Side-chain preferences of a minibinder against an ABM domain-containing protein

The site on this ABM domain-containing protein posed a problem of mixed chemistry. Its helices and loops displayed glutamates among small, mostly neutral residues, while the adjoining strands offered aliphatic and aromatic side chains. A binder had to cover the nonpolar surface without stripping water from charged groups or leaving buried backbone without hydrogen-bond partners.

Target sequence: MILIVVKWPVRPEFDDRWPELVREFTEAVRAEPGNVFFEWSRSVEEPHTWVLVEGFADAEAGSVHTASEHFRKAIGEMPDWVSATPSIMYVDSPDLAGWGPMGEVQPRG

Starting sequence of the 90-residue minibinder: QRLSRRQRRRVARNARTGRRAYRRFRRLARRMQRRGVDLAEVFRAFGFEARSPYEGLFFFLIVMANRGYTPEEVLDRFEAQAEREYRRLQ

Predicted structure:
């Protein structure tokens, strides 16, 4: 599985609108046959920073993603919305299984 | 799903384009490997440090898309550079 984590430093004027700005892109990526997950979160530690966690089944799924029209459109629009170049990590490993339960923590009943 | 019929057709087209790019790259990578070409050197000529051929393809498609190249044009440029590396080794 391919795991990707991106830190998007968003310009302050777009920060509150970020979910709206990326909605169409997010929906399109989640419709890709090989997308496993694609989830946005706001950073607590870094002001106006959104963290994107992405999972793709394999390298072919990665190519489908990066060759897509919706990806090309999003990459073309992001320079207007970011305050700095995003930071990215890319991991490809057969040992990655994706999300699973953390059994050490159970909700109190 | 929330996708319209038009959106579903677009998703299918993008998937076909991406799979075609992947398969073309895989054939190219296998051919160059048999010839002794190091694909890391080919990616380095474009300014990338790739830990694997497919990581390199992933980032190369990103950068070239931002410059307005189609996936086919990206692979044309990669193939041309790979052929130059092969000739350098002769």
């Amino acid at each position: 599985m391919i795991l990707i984590v991106v830190k998007w430093p968003v310009r302050p004027e777009f920060d509150d609108r970020w979910p709206e700005l990326v909605r169409e892109f997010t929906e399109a990526v989640r419709a890709e046959p090989g997308n496993v997950f694609f989830e946005w979160s706001r950073s607590v530690e870094e002001p106006h920073t959104w963290v994107l966690v992405e999972g793709f089944a394999d390298a072919e799924a990665g190519s489908v993603h990066t060759a897509s029209e919706h990806f090309r459109k999003a990459i073309g629009e992001m320079p207007d919305w970011v305050s700095a170049t995003p930071s990215i990590m890319y991991v490809d490993s057969p040992d990655l299984a994706g999300w699973g339960p953390m059994g050490e923590v159970q909700p109190r009943g | 799903q929330r996708l319209s019929r038009r959106q579903r057709r677009r998703v299918a087209r993008n998937a076909r384009t991406g799979r075609r790019a992947y398969r073309r790259f895989r054939r190219l990578a296998r051919r160059m490997q048999r010839r002794g070409v190091d694909l890391a050197e080919v990616f380095r000529a474009f300014g990338f440090e790739a830990r694997s051929p497919y990581e390199g393809l992933f980032f190369f498609l990103i950068v070239m898309a931002n410059r307005g190249y189609t996936p086919e044009e990206v692979l044309d440029r990669f193939e041309a550079q790979a052929e130059r590396e092969y000739r350098r080794l002769q």

Structures and effects on binding were all computed, and none was measured. In the starting model, binder helix 1 lay against target A31, P33, E60 and E69, while helix 3 covered the target helices from A59 to I75 and the strand residues I4, I88 and Y90. Each mutant was made from, and compared with, the parent sequence, meaning the best design up to that point. Edited positions always refer to the binder.

1. The first mutant changed N to S at position 14 and F to I at position 48. N14, in helix 1, had rested on target S68 and E69 and hydrogen-bonded to the E69 backbone; loop residue F48 had no stable contact. The calculation strongly favored the pair, which became the parent sequence. S14 kept the hydrogen bond but no longer pressed against target E69, while binder V11 gained target E32 and H70, and binder L57 gained target S63. The shorter side chain may have let the helix settle closer, although neither edit was tested alone.

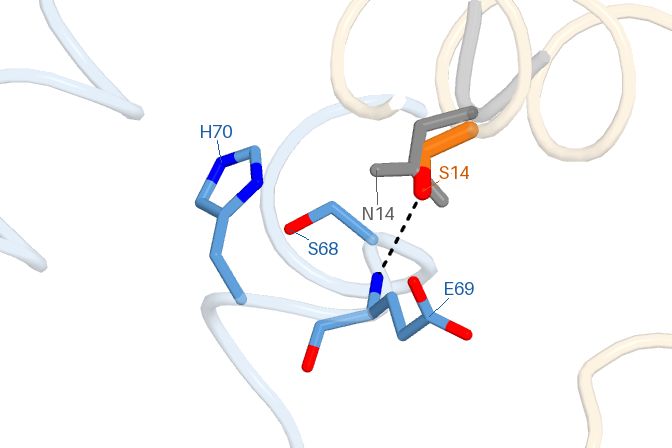
N to S at position 14, with the old side chain gray, the new one orange, and target S68, E69 and H70 blue. In every panel, a dashed line is a polar contact in that particular model; some don't hold up in repeat predictions, and the text doesn't count them.

2. Two edits fell in helix 3: E to M at position 55, which had contacted target Y90, and L to I at position 57, which had contacted target S63. This mutant was strongly disfavored, and no reliable bound arrangement emerged. Either the lost charge or the β-branched isoleucine, which suits a helix less well than leucine, could have contributed.

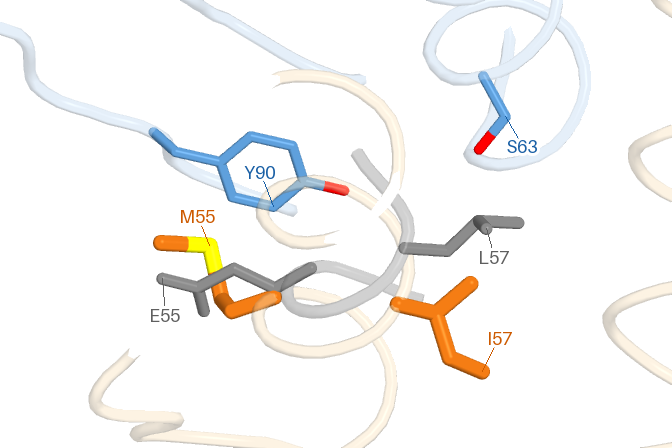
E to M at position 55 and L to I at position 57, overlaid on the earlier pose beside target S63 and Y90.

3. E to M at position 55 was next paired with L to S at position 57, again altering the partners of target Y90 and S63. The calculation strongly disfavored the combination and could not place the binder with confidence. The shared methionine drew suspicion, but both mutants had also given up L57.

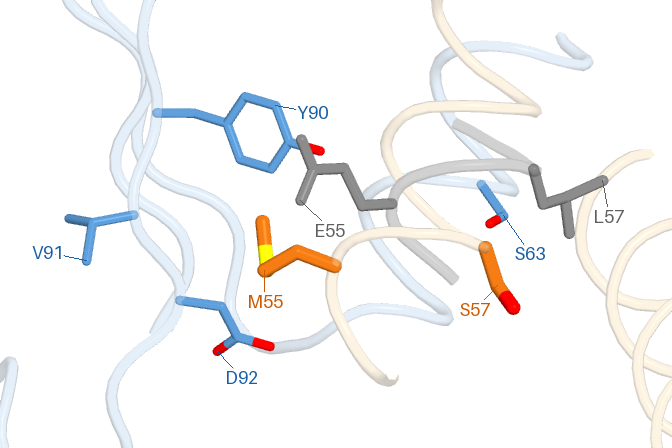
E to M at position 55 and L to S at position 57, near target S63 and Y90.

4. Q to R at position 1 accompanied N to Y at position 66. The terminal Q1 had touched target R23, and N66, in helix 3, had lain against target I75. The result was strongly disfavored. Y66 met target F71, R1 only grazed target E27, and the binder shifted, losing the L57 contact with target S63 and a backbone hydrogen bond between F58 and target T66. Making room for the ring may have displaced helix 3.

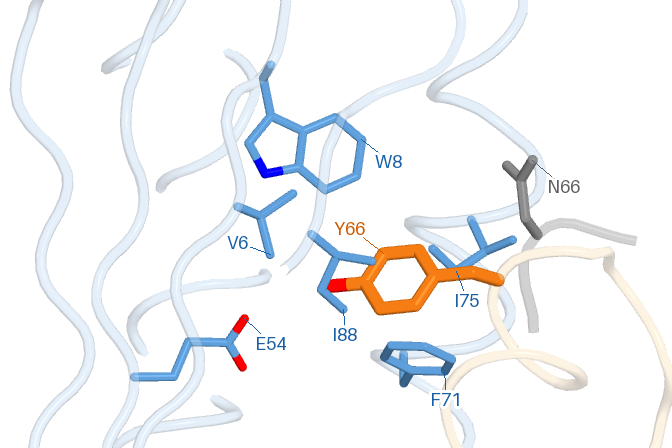
N to Y at position 66 near target F71 and I75, with the old binder overlaid on the new pose.

5. N to A at position 66, the neighbor of target I75, was combined with V to A at position 74, a helix 4 site without lasting target contact. Favored by the calculation, both edits entered the parent sequence. A66 only brushed target I75, and the backbone hydrogen bond between binder F58 and target T66 disappeared, so the contacts did not explain the gain. Alanine's high helix propensity was one possible cause.

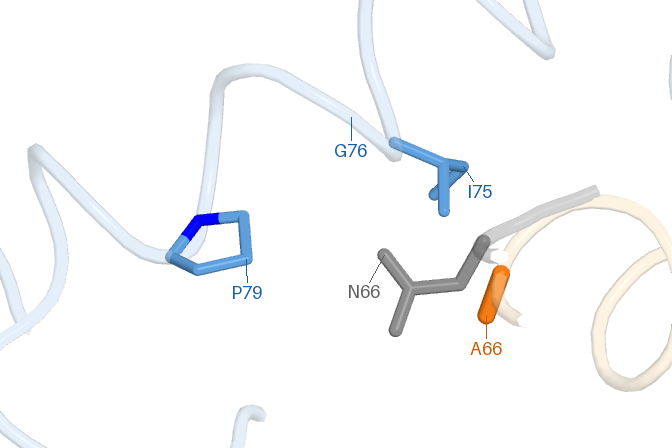
N to A at position 66, beside target I75, G76 and P79.

6. This mutant carried S to Q at position 14, E to Q at position 55 and A to G at position 65. S14 had engaged target S68 and the E69 backbone, E55 target Y90, and A65 target F71 and R72. The calculation disfavored it. Both glutamines kept those partners, but G65 retained only a faint contact with target R72. Binder R51 also lost its hydrogen bond to the target Y90 backbone, and L57 left target S63. Glycine may have both removed packing and loosened helix 3.

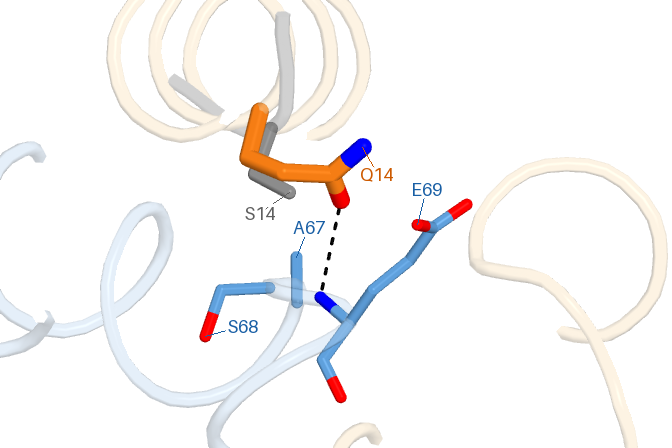
S to Q at position 14, beside target A67, S68 and E69.

7. In helix 1, Q to H at position 7 replaced a residue that skimmed target E24, and A to V at position 15 replaced one resting on target P33. The calculation was essentially indifferent, and the parent sequence was retained. H7 sat against target E24 and V15 added target V64, while binder V11 lost target E32. These positions seemed to tolerate the new side chains without profiting from them.

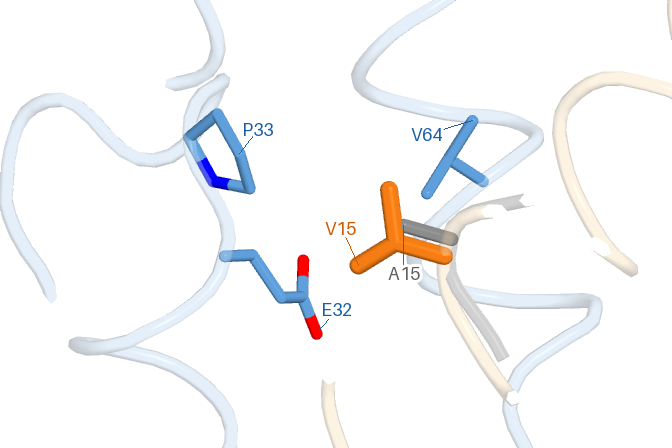
A to V at position 15, among target E32, P33 and V64.

8. The edits were L to M at position 3, R to N at position 19 and L to H at position 61. L3 had contacted target E27, R19 had lightly touched target E60 and V64, and L61 had covered target S63 and T66. The mutant was strongly disfavored. M3 kept its partner, N19 met target V64, and H61 lay on target T66 and A67. Binder S14 gained hydrogen bonds to target H70, but V11, S14 and A65 each lost packing. Burying a polar imidazole, or removing a positive charge near target E60, may have been costly.

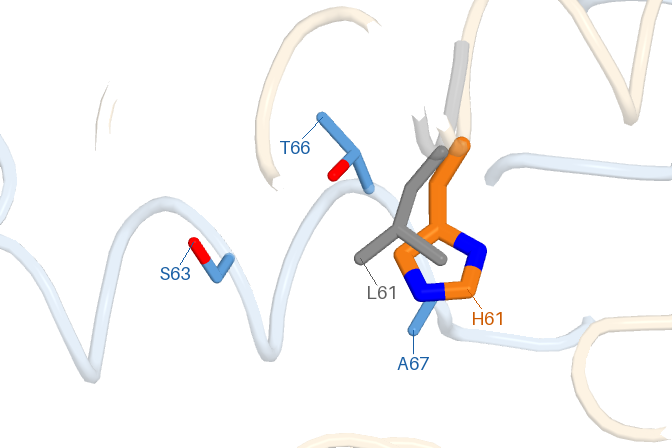
L to H at position 61, against target S63, T66 and A67.

9. Y to Q at position 22, F to H at position 58 and L to I at position 61 were introduced together. Y22 had leaned on target E60, F58 had nestled among target I4, G62, T66 and Y90, and L61 had spanned target S63 and T66. The calculation strongly disfavored the set and gave no dependable complex. Histidine was plausibly too polar for the site between target helix and strands, though its effect was not isolated.

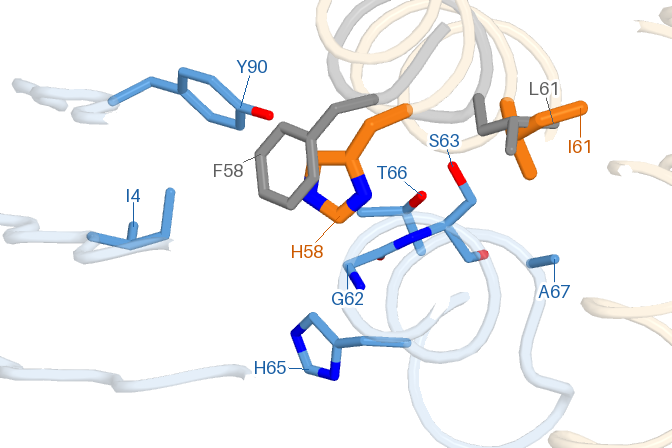
F to H at position 58 and L to I at position 61, overlaid on the earlier pose near target I4, S63, T66 and Y90.

10. This mutant combined V to I at position 11, S to D at position 14 and F to R at position 59. V11 had touched target A28, A31, E32 and H70, S14 target S68 and the E69 backbone, and F59 target I88 and Y90. It was disfavored by the calculation. I11 preserved its contacts, but D14 brought a negative charge close to target E69, and R59 scarcely reached target I88. Repulsion and lost aromatic packing probably outweighed a salt bridge gained between binder R23 and target E60.

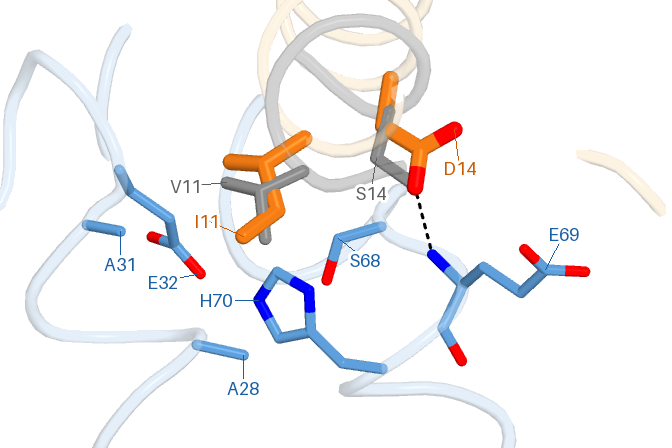
V to I at position 11 and S to D at position 14, near target A31, E32, E69 and H70.

11. Valine was placed at three sites: R to V at position 10, G to V at position 18 and F to V at position 58. R10 had just reached target E69, G18 had grazed target V64 and A67, and F58 had bridged target I4, G62, T66 and Y90. Strongly disfavored, the mutant had no well-defined binding mode. Valine was probably too short to replace the ring, and may also have crowded position 18.

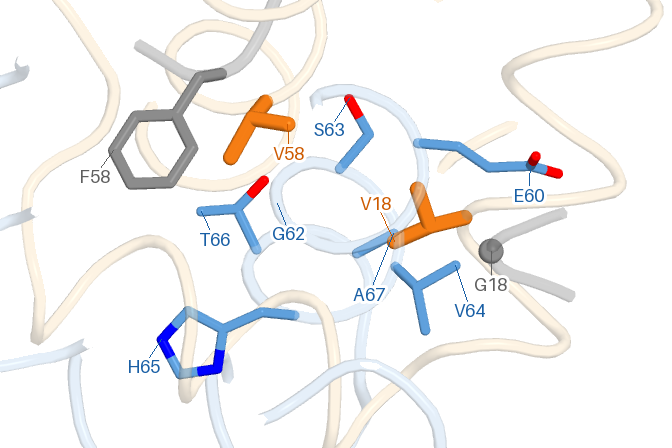
F to V at position 58 and G to V at position 18, overlaid on the earlier pose near target G62, V64, T66 and A67.

12. Y to Q at position 22 was joined by R to F at position 51. Y22 had rested on target E60, and loop residue R51 had hydrogen-bonded to the target Y90 backbone. The calculation strongly disfavored the pair and left the binder's placement uncertain. Glutamine offers less packing surface than tyrosine, and a phenyl ring cannot hydrogen-bond as arginine does, so either loss could have mattered.

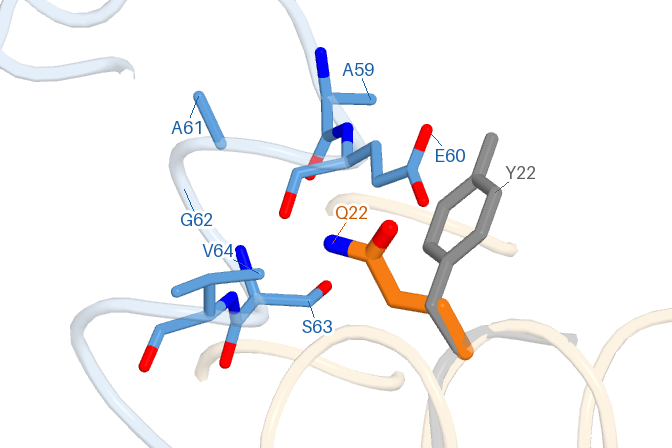
Y to Q at position 22, overlaid on the earlier pose beside target A59, E60 and S63.

13. Within helix 3, F to S at position 59 changed the partner of target I88 and Y90, and A to L at position 65 changed that of target F71 and R72. The mutant was strongly disfavored, with no trustworthy complex. Serine presumably left the nonpolar strand surface uncovered, while leucine may have fitted poorly near the target backbone.

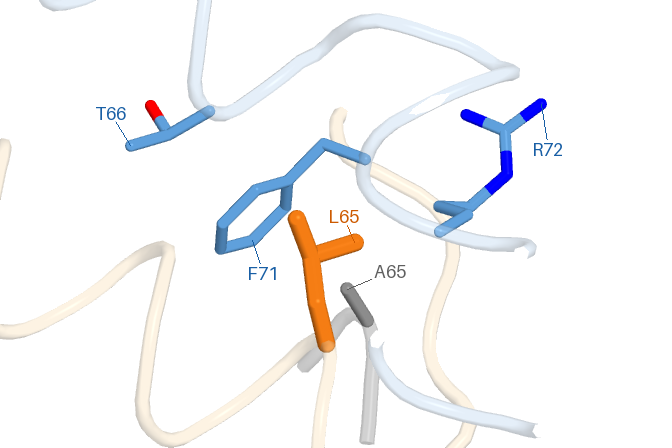
A to L at position 65, near target T66, F71 and R72.

14. F to P at position 58 was coupled with Y to W at position 69. F58 had sat among target I4, G62, T66 and Y90, whereas loop residue Y69 had only a glancing contact with target R72. The calculation strongly disfavored these edits and settled on no clear arrangement. Proline was the likelier cause, since it removes both the aromatic ring and a backbone amide hydrogen used in helix formation.

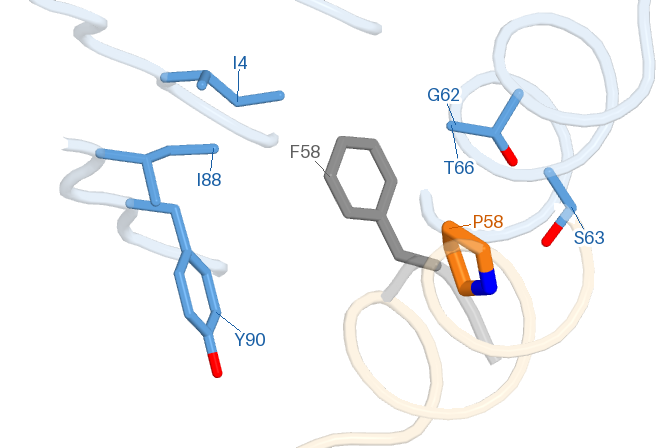
F to P at position 58, among target I4, G62, T66 and Y90.

15. F to K at position 58, in the same site beside target I4 and Y90, came with A to D at position 66, which had brushed target I75. This mutant was strongly disfavored and could not be positioned reliably. Both edits put charges next to nonpolar target residues, where shedding water would be expected to carry a penalty.

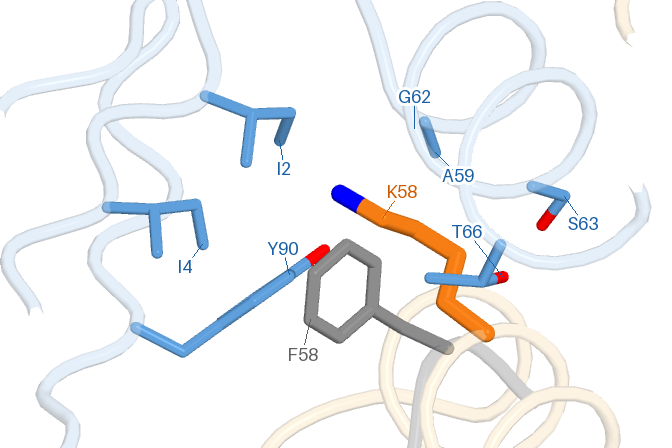
F to K at position 58, overlaid on the earlier pose among target I4, G62, T66 and Y90.

16. The edits were R to L at position 13, R to E at position 19 and A to E at position 65. R13 had no persistent partner, R19 had skirted target E60 and V64, and A65 had abutted target F71 and R72. The calculation strongly disfavored the mutant, and its bound geometry was unresolved. A less positive binder probably suited this glutamate-rich site poorly, especially with an acid facing target E60.

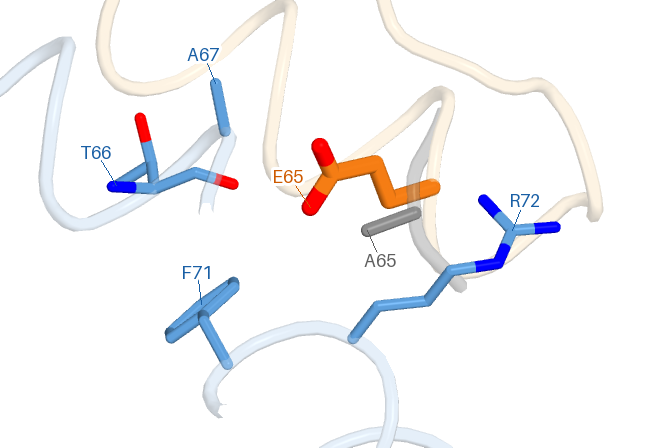
A to E at position 65, near target T66, A67, F71 and R72.

17. Helix 3 received Y to D at position 54, L to F at position 61 and A to N at position 65. Y54 had contacted target A59, L61 target S63 and T66, and A65 target F71 and R72. The calculation favored this mutant, which became the parent sequence. D54 kept its partner, F61 extended to target A67, and N65 hydrogen-bonded to the target T66 backbone while still touching R72. Binder R19 and R23 engaged target E60, the latter through a salt bridge, and F58 regained its backbone hydrogen bond to target T66. Broader nonpolar coverage and a well-placed amide plausibly helped, but their contributions could not be separated.

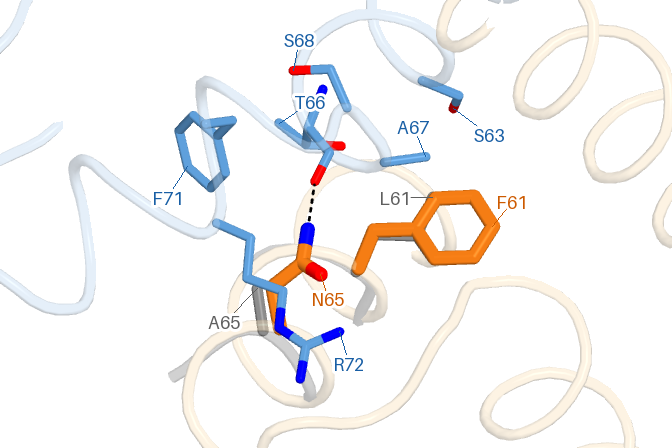
A to N at position 65 and L to F at position 61, against target S63, T66, A67 and R72.

18. S to L at position 14 was paired with L to T at position 57. S14 had hydrogen-bonded to the target E69 backbone, and L57 had lain on target S63. The pair was disfavored by the calculation. L14 instead made a backbone hydrogen bond to target H70, and T57 only skimmed target S63 and T66. Binder V11 exchanged target A31, E32 and H70 for E27, and binder R10 formed a salt bridge with target E24. The bulkier leucine may have nudged helix 1 into a poorer fit.

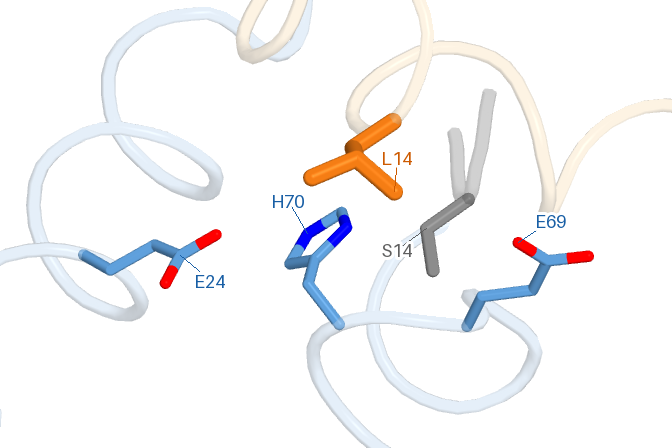
S to L at position 14 near target E24, E69 and H70, with the old binder overlaid on the new pose.

The best design overall was mutant 17, which was strongly favored over the start and had a confidently predicted interface. It carried S14 and I48 from mutant 1, A66 and A74 from mutant 5, and its own D54, F61 and N65.

Final sequence: QRLSRRQRRRVARSARTGRRAYRRFRRLARRMQRRGVDLAEVFRAFGIEARSPDEGLFFFFIVMNARGYTPEEALDRFEAQAEREYRRLQ

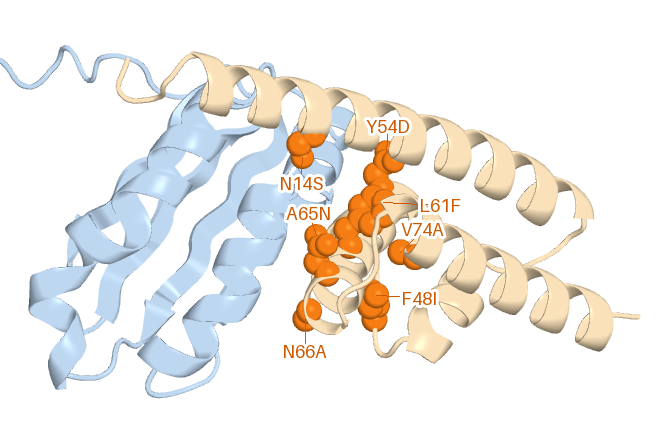
The final complex, with the target pale blue, the binder pale orange, and side chains that differ from the start as orange spheres.

Taken together, the predictions favored an aromatic face on binder helix 3: F58 among target I4, G62, T66 and Y90, F59 on target I88 and Y90, and F61 across target S63, T66 and A67. Binder L57 and I62 added aliphatic packing, while V11 and Y22 supported helix 1. Around this core, the favored binder offered hydrogen bonds to the target backbone from a small S14, R51 and a neutral N65, placed R19 and R23 toward target E60, and retained E55 and a small A66. Because every mutant carried several edits, these individual preferences remained inferences. The predictions argued against polar, small or helix-breaking replacements for F58 and F59, larger residues at position 14, bulk or charge at position 66, and acids facing target E60 or E69.